# Side-chain requirements of a nanobody against an archaeal winged helix-turn-helix protein

A binder at this site has to engage two different kinds of surface: an arginine-rich loop near the N terminus, and neighbouring helices where hydrophobic side chains lie among charges of both signs. The target was the ArnR1-like winged helix-turn-helix domain-containing protein from Candidatus Bathyarchaeota archaeon, and the binder was a nanobody of 124 residues. All structures and effects described here were computed, and none came from a binding experiment.

Target sequence: MKRRRVDLNFAKIVLAELERYGPLGRTQLEKRALIKDGSRATRARFDGILQFLKEHGYVEKASAERRAPYRITGKGRRFLEAL

Starting nanobody: QVQLVESGGGLVQAGGSLKVSCAASGRTFSIMDMAWFRQAPGKEREFVSGIDNDGSTKYADSVKGRFTISRDNTKNTVSLQMDSLKPEDTAVYYCAATNPWFDLSDDPSDFDYWGQGTQVTVSS

Predicted starting complex, target first:
């Protein structure tokens, strides 16, 4: 199986949408990010990028609710600034 | 766009310790995955240790328990503390950097930026 780089351009789009319009639910975040990317990304790529951002603490659920929207964290803002 | 410069290499007796450091320039250091590779004369370059932008680490089996990788994003440095050194650790040590992979890489072909290397020599 081929190793995969993180798509930093798409990661930047996802974080920027959360910084500007967040908190956002998963469906709204995905829709906004895919439209902004010019529909080059797939749903699977969005899932991968969201997981990367969550695992690294750049994005978090806004509350403990199962369907809570996502928000950018302070760590995420610093990551976004470096991109 | 990162430039990497290693330092801290030298001659040390077996059983001794040495710390090599990598100074990075450029705005993107904090988001990069970093690694140390080494190459002994007549051998291929091999993975030693890596650290992702979040601080998760990976070690080659031959150095586990003896070497410790660390990074300081405020100073833009990566360090490798090498304890219990053996003659087999003698090599040129290279610092390398790449934009992140989903899993931290140990493959030199995955790294885009390289330093010039620093010589570490362990005498018996």
């Amino acid at each position: 199986m081929k190793r995969r780089r993180v798509d930093l351009n798409f990661a930047k789009i996802v974080l920027a949408e959360l910084e500007r319009y967040g908190p956002l639910g998963r469906t709204q975040l995905e829709k906004r990010a895919l439209i902004k990317d010019g529909s080059r990304a797939t749903r699977a790529r969005f899932d991968g990028i969201l997981q990367f951002l969550k695992e690294h603490g750049y994005v978090e659920k806004a509350s403990a609710e199962r369907r809570a929207p996502y928000r950018i964290t302070g760590k995420g803002r610093r990551f976004l600034e470096a991109l | 766009q990162v430039q990497l410069v290693e330092s801290g290499g030298g001659l040390v007796q077996a059983g001794g310790s040495l710390k090599v450091s990598c100074a990075a320039s450029g705005r993107t250091f904090s988001i990069m995955d970093m690694a140390w590779f080494r190459q002994a004369p007549g051998k291929e370059r091999e993975f030693v240790s890596g650290i992702d932008n979040d601080g998760s680490t990976k070690y080659a089996d031959s150095v586990k328990g003896r070497f410790t990788i660390s990074r300081d994003n405020t100073k833009n440095t990566v360090s490798l503390q090498m304890d219990s050194l053996k003659p087999e650790d003698t090599a040129v040590y290279y610092c390398a950097a790449t934009n992140p992979w989903f899993d931290l890489s140990d493959d030199p072909s995955d790294f885009d930026y390289w330093g010039q290397g620093t010589q570490v020599t362990v005498s018996s």

Residues are numbered sequentially along each chain, without an antibody numbering scheme. In the starting model, the nanobody's CDR3 lay along target residues R3 to L8, while CDR1 and CDR2 faced the helical surface. Each candidate was made from, and compared with, the best design up to that point, called the reference.

## CDR3 along the arginine-rich loop

The CDR3 mutation W101F improved predicted binding. Tryptophan had rested against target R3, R4 and R5, and phenylalanine did the same, as suits a flat ring beside long arginine side chains. Meanwhile, the salt bridge to target R3 passed from binder D110 to D106. The smaller ring may have let the loop settle more favourably, although the contacts did not establish this. F101 was carried forward.

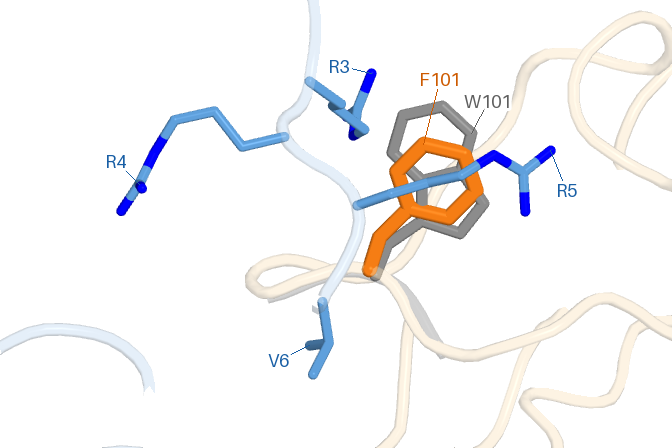
W101F beside target R3, R4, R5 and V6, with the old side chain in gray, the new one in orange and target residues in blue. The close-ups each come from a single predicted structure, whose polar contacts are dashed; the text goes by what most predictions agree on, which may be fewer bonds.

At the adjacent position, F102Q weakened predicted binding. Phenylalanine had packed against target R4, R5, V6, G48 and F52, spanning loop and helix. Glutamine kept the main-chain hydrogen bond with R4 and added a bond to the G48 backbone, but packed only on R4 and F52. The polar contact apparently did not repay the lost nonpolar surface.

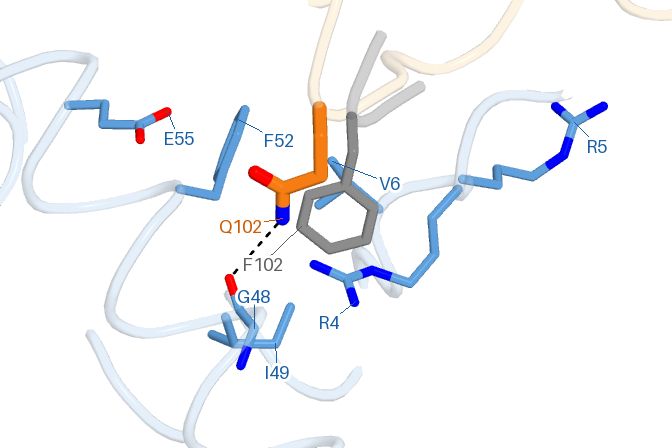
F102Q among target residues including R4, V6, G48 and F52.

With F102Y, predicted binding was essentially unchanged. Tyrosine reproduced both the packing and the backbone hydrogen bond of phenylalanine, and its hydroxyl gained no target partner. This suggested that the aromatic ring was the useful feature. The reference kept F102.

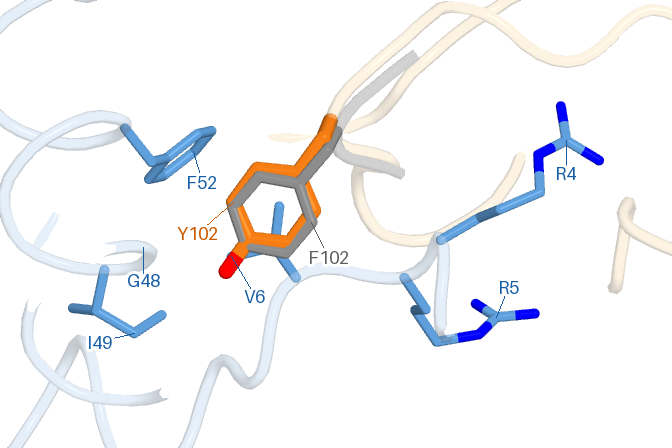
F102Y with target R4, R5, V6, G48, I49 and F52.

The predicted effect of F102L was negative. Leucine preserved the backbone bond and still touched target R4, V6 and F52, but no longer R5 or G48. Hydrophobicity alone therefore seemed insufficient, probably because a branched side chain cannot cover the same surface as a ring.

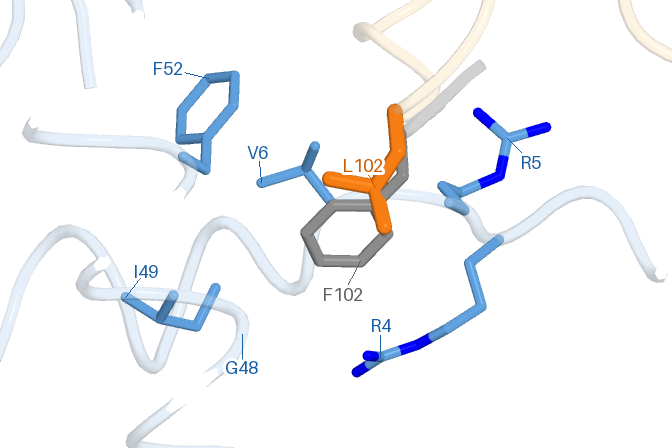
F102L shown against target R4, R5, V6, G48 and F52.

F101D reduced predicted binding. Aspartate formed a salt bridge with target R3 but gave up the ring's packing along R3 to R5. Elsewhere, binder P100 lost its backbone bond to target V6, and binder D54 its contact with target H56. Binder P100 and F102 gained packing on target F52 and Q51, respectively, and binder K58 was no longer near the like charge of target R3. These gains and the new charge pair appeared to be worth less than what was lost.

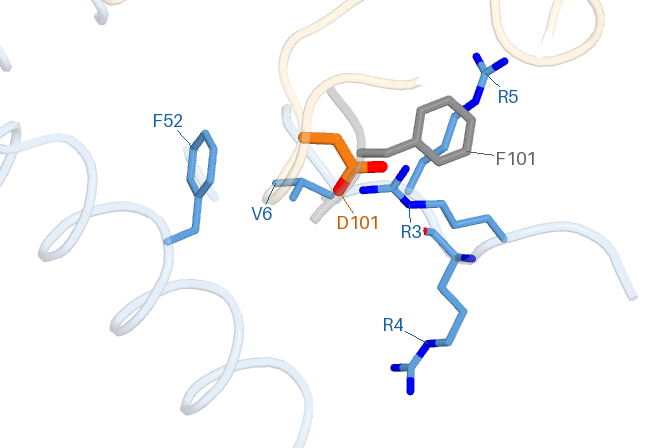
F101D near target R3, R4, R5, V6 and F52.

## CDR1 and CDR2 on the helical surface

Predicted binding was stronger with I31F+D54K, which became the reference. In CDR1, isoleucine had touched only target F79 in the preceding reference, whereas phenylalanine reached Y58, R78, F79 and A82. In CDR2, lysine gave up the aspartate's salt bridge with target K75, stayed against H56 and added packing on the acidic E55. Binder N53 also gained a hydrogen bond to target K75, and binder P100 a contact with target F52. Fuller coverage of the helical patch was a plausible cause, but neither mutation was tested alone.

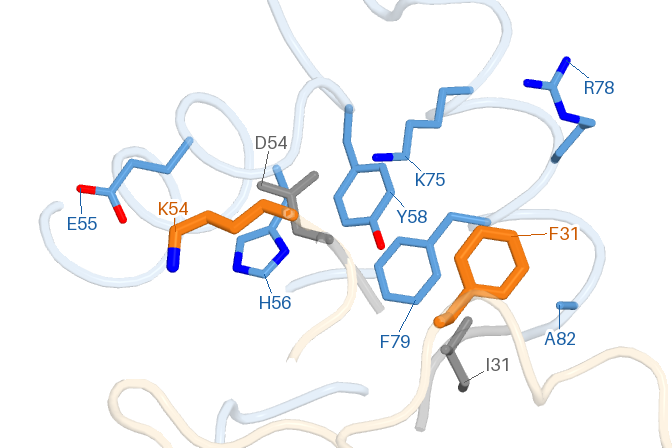
I31F+D54K with target E55, H56, Y58, K75, R78, F79 and A82.

## The CDR3 backbone and its flanking residues

T98W+P100L, both in CDR3, made predicted binding much weaker. Threonine had hydrogen-bonded to target R5, while proline had packed on V6, L8 and F52 and bonded to V6 through its backbone. The candidate could not be placed reliably on the target, so its contacts were unknown. Added bulk or the loss of proline's rigidity could each have been responsible.

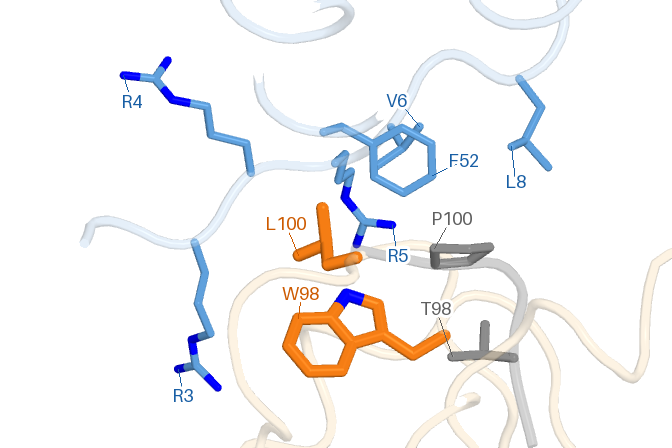
T98W+P100L beside target R3 to V6, L8 and F52.

The single mutation P100I also had a large negative predicted effect. No dependable bound structure emerged, even though isoleucine is hydrophobic enough for target V6, L8 and F52. Proline's compact ring restricts the backbone, and it may have held CDR3 in the shape needed to pair with the target loop.

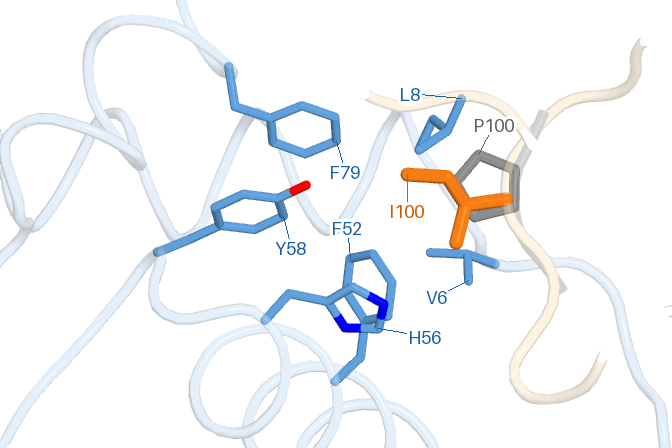
P100I with target V6, L8, F52, H56, Y58 and F79.

For F102Q+D106E, predicted binding was greatly reduced. The mutations removed the ring that lay against target F52 and lengthened the CDR3 acid that paired with target R3, and the resulting complex was too uncertain to interpret. F102Q had already been unfavourable alone, but in an earlier reference, so the larger loss could not be assigned simply to D106E.

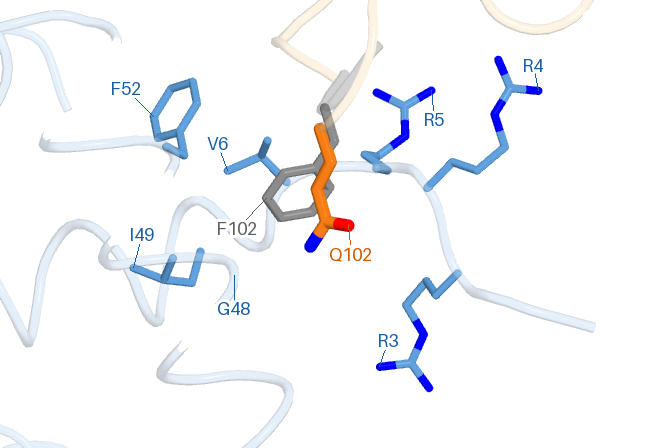
F102Q near target R3 to V6, G48, I49 and F52.

K54N+F101D was expected to hurt binding severely. In the reference, the lysine had lain against target E55 and H56, and the phenylalanine against R3 to R5. No trustworthy model showed what replaced those contacts. The result agreed with the earlier F101D candidate, while the share due to K54N remained unresolved.

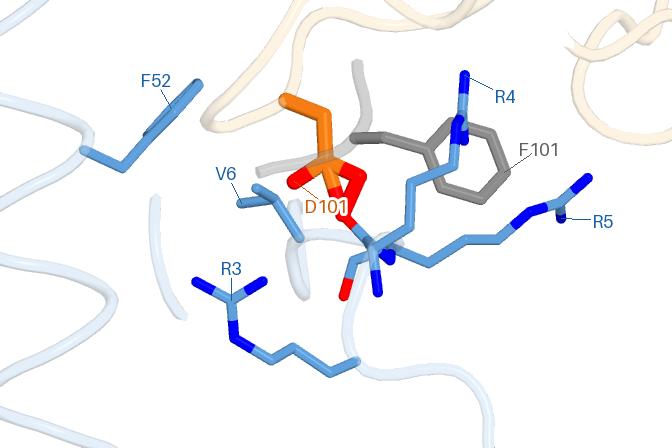
F101D alongside target R3 to V6 and F52.

Predicted binding was far weaker with F101E. Glutamate might seem a natural partner for target R3, R4 and R5, yet it yielded no credible binding arrangement. Together with the aspartate result, this implied that position 101 served better as a packing surface than as a countercharge.

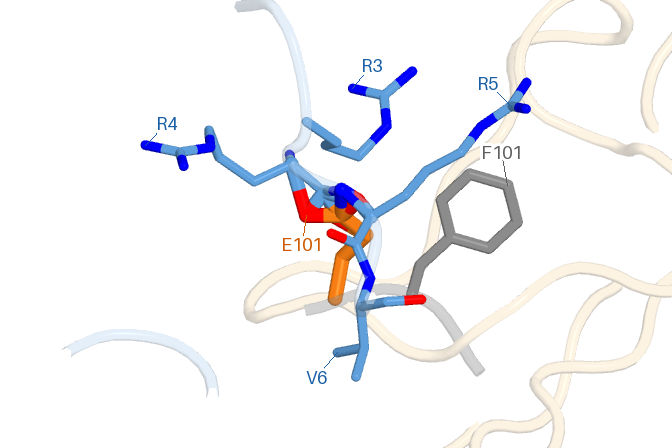
F101E beside target R3, R4, R5 and V6.

F101G likewise sharply reduced predicted binding. Glycine left no side chain to lie along the target arginines, and the nanobody's placement became uncertain. Because no charge was introduced, losing the ring, perhaps together with added backbone freedom, seemed enough to unsettle the interface.

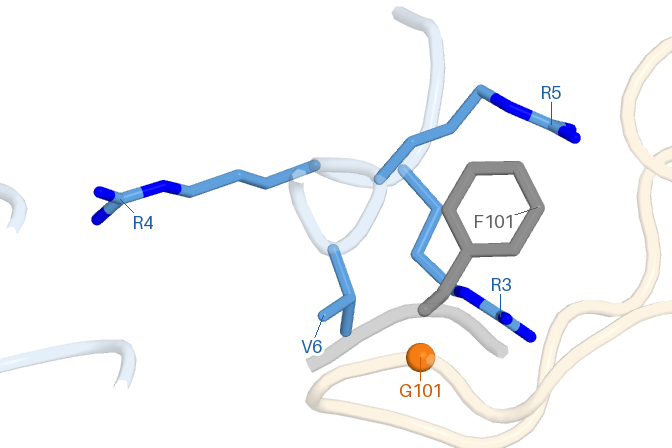
F101G with the target loop from R3 to V6.

Further along CDR3, the predicted effect of D110G was negative. The residue's backbone hydrogen bond to target R5 persisted, so direct contacts did not explain the loss. Aspartate may have supported the loop's shape or supplied longer-range attraction to the arginines.

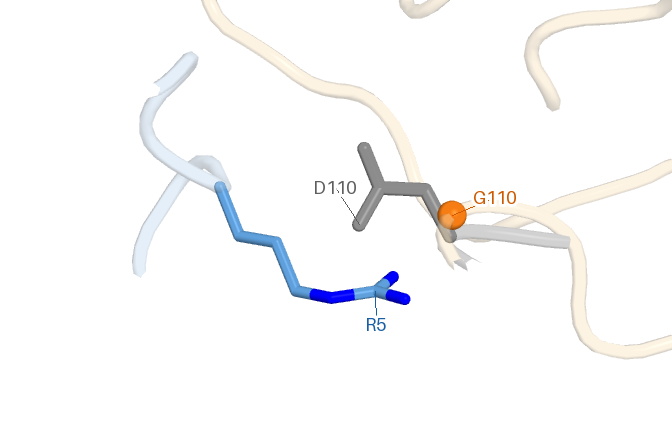
D110G next to target R5.

## CDR2 beside target H56 and K75

N53D improved predicted binding and was adopted into the reference. Asparagine had hydrogen-bonded to target Y58 and K75. Aspartate kept the Y58 bond, formed a salt bridge with K75, and added both a hydrogen bond and packing with H56. With almost no change in size, it gave K75 an acidic partner again, which had been missing since D54K, and this probably contributed to the gain.

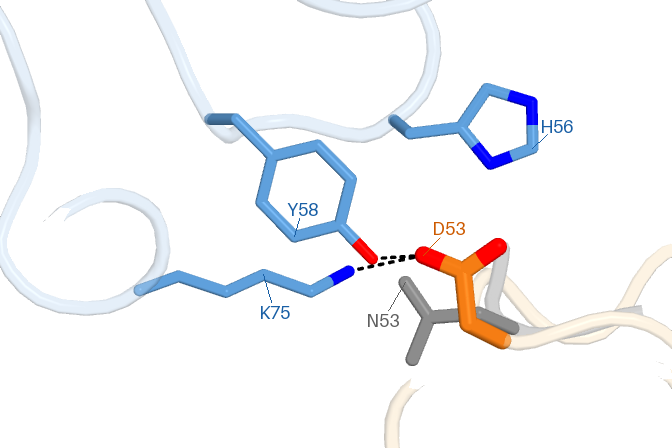
N53D among target H56, Y58 and K75.

## Packing positions in CDR3 and CDR1

With P100Y, predicted binding was much weaker. Proline's fit against target V6, L8 and F52 gave way to a complex that could not be modelled with confidence. An aromatic replacement thus fared as the aliphatic ones had, consistent with a need for proline's particular size and geometry.

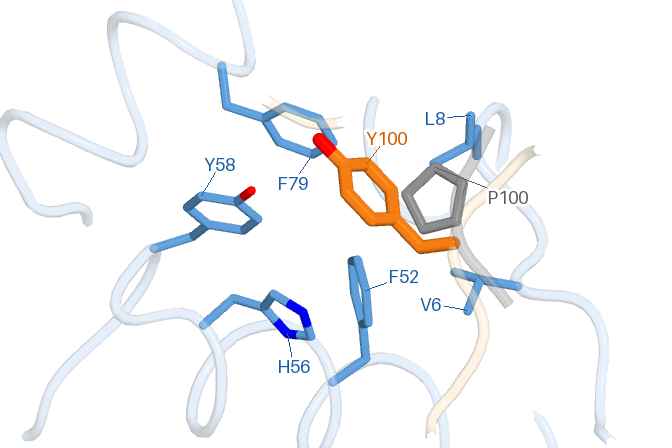
P100Y near target V6, L8, F52, H56, Y58 and F79.

F101Q was expected to hurt binding. Glutamine still lay against target R4 and R5 but lost the contact with R3. A neutral, flexible side chain appeared to replace only part of the surface that the ring had offered.

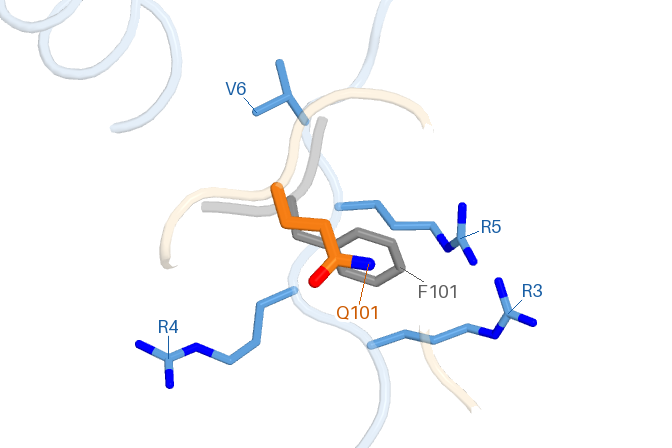
F101Q shown with target R3, R4, R5 and V6.

F31I+N99P reduced predicted binding. Restoring isoleucine in CDR1 shrank that contact to target F79 alone. In CDR3, proline exchanged the asparagine's packing on target L8 for packing and a backbone hydrogen bond with R5. Binder D110 and D112 lost their respective backbone bond and salt bridge to R5, and binder D53 lost its salt bridge to target K75. The losses spanned the interface, and the two mutations' contributions could not be separated.

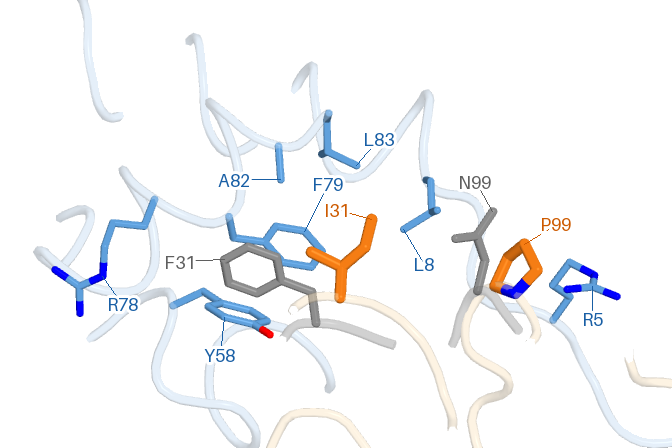
F31I+N99P with target R5, L8, Y58, R78, F79, A82 and L83.

## The interface as a whole

The best design overall carried I31F+N53D+D54K+W101F. Its predicted binding was much stronger than that of the starting nanobody, and its interface was modelled with confidence.

Final sequence: QVQLVESGGGLVQAGGSLKVSCAASGRTFSFMDMAWFRQAPGKEREFVSGIDDKGSTKYADSVKGRFTISRDNTKNTVSLQMDSLKPEDTAVYYCAATNPFFDLSDDPSDFDYWGQGTQVTVSS

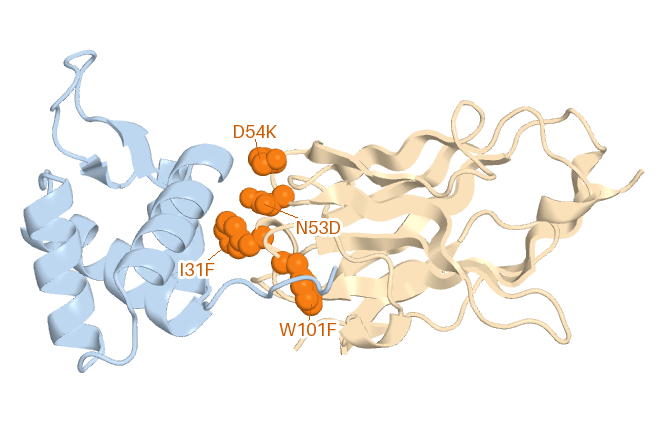
The whole final complex, with the target in pale blue, the binder in pale orange and the side chains that differ from the start as orange spheres.

The predictions favoured an interface built on binder positions 100 to 102, with backbone hydrogen bonds to target V6 and R4. Position 100 was best as proline and position 101 as phenylalanine, while position 102 called for an aromatic ring, either phenylalanine or tyrosine, reaching from the target loop to G48 and F52. Acidic residues lay further along CDR3, where D106 and D112 paired with target R3 and R5, although neither was mutated alone, and aspartate was preferred to glycine at 110.

On the helical surface, the favoured arrangement was binder D53 facing target H56, Y58 and K75, together with the jointly introduced F31, on the patch around target F79, and K54, beside target E55. The changes to avoid were replacing binder P100 with a larger residue, giving up the ring at 102, and placing an acid, glutamine or glycine at 101. Despite the target loop's positive charge, the models preferred aromatic packing at the centre of the CDR3 contact, with countercharges around it.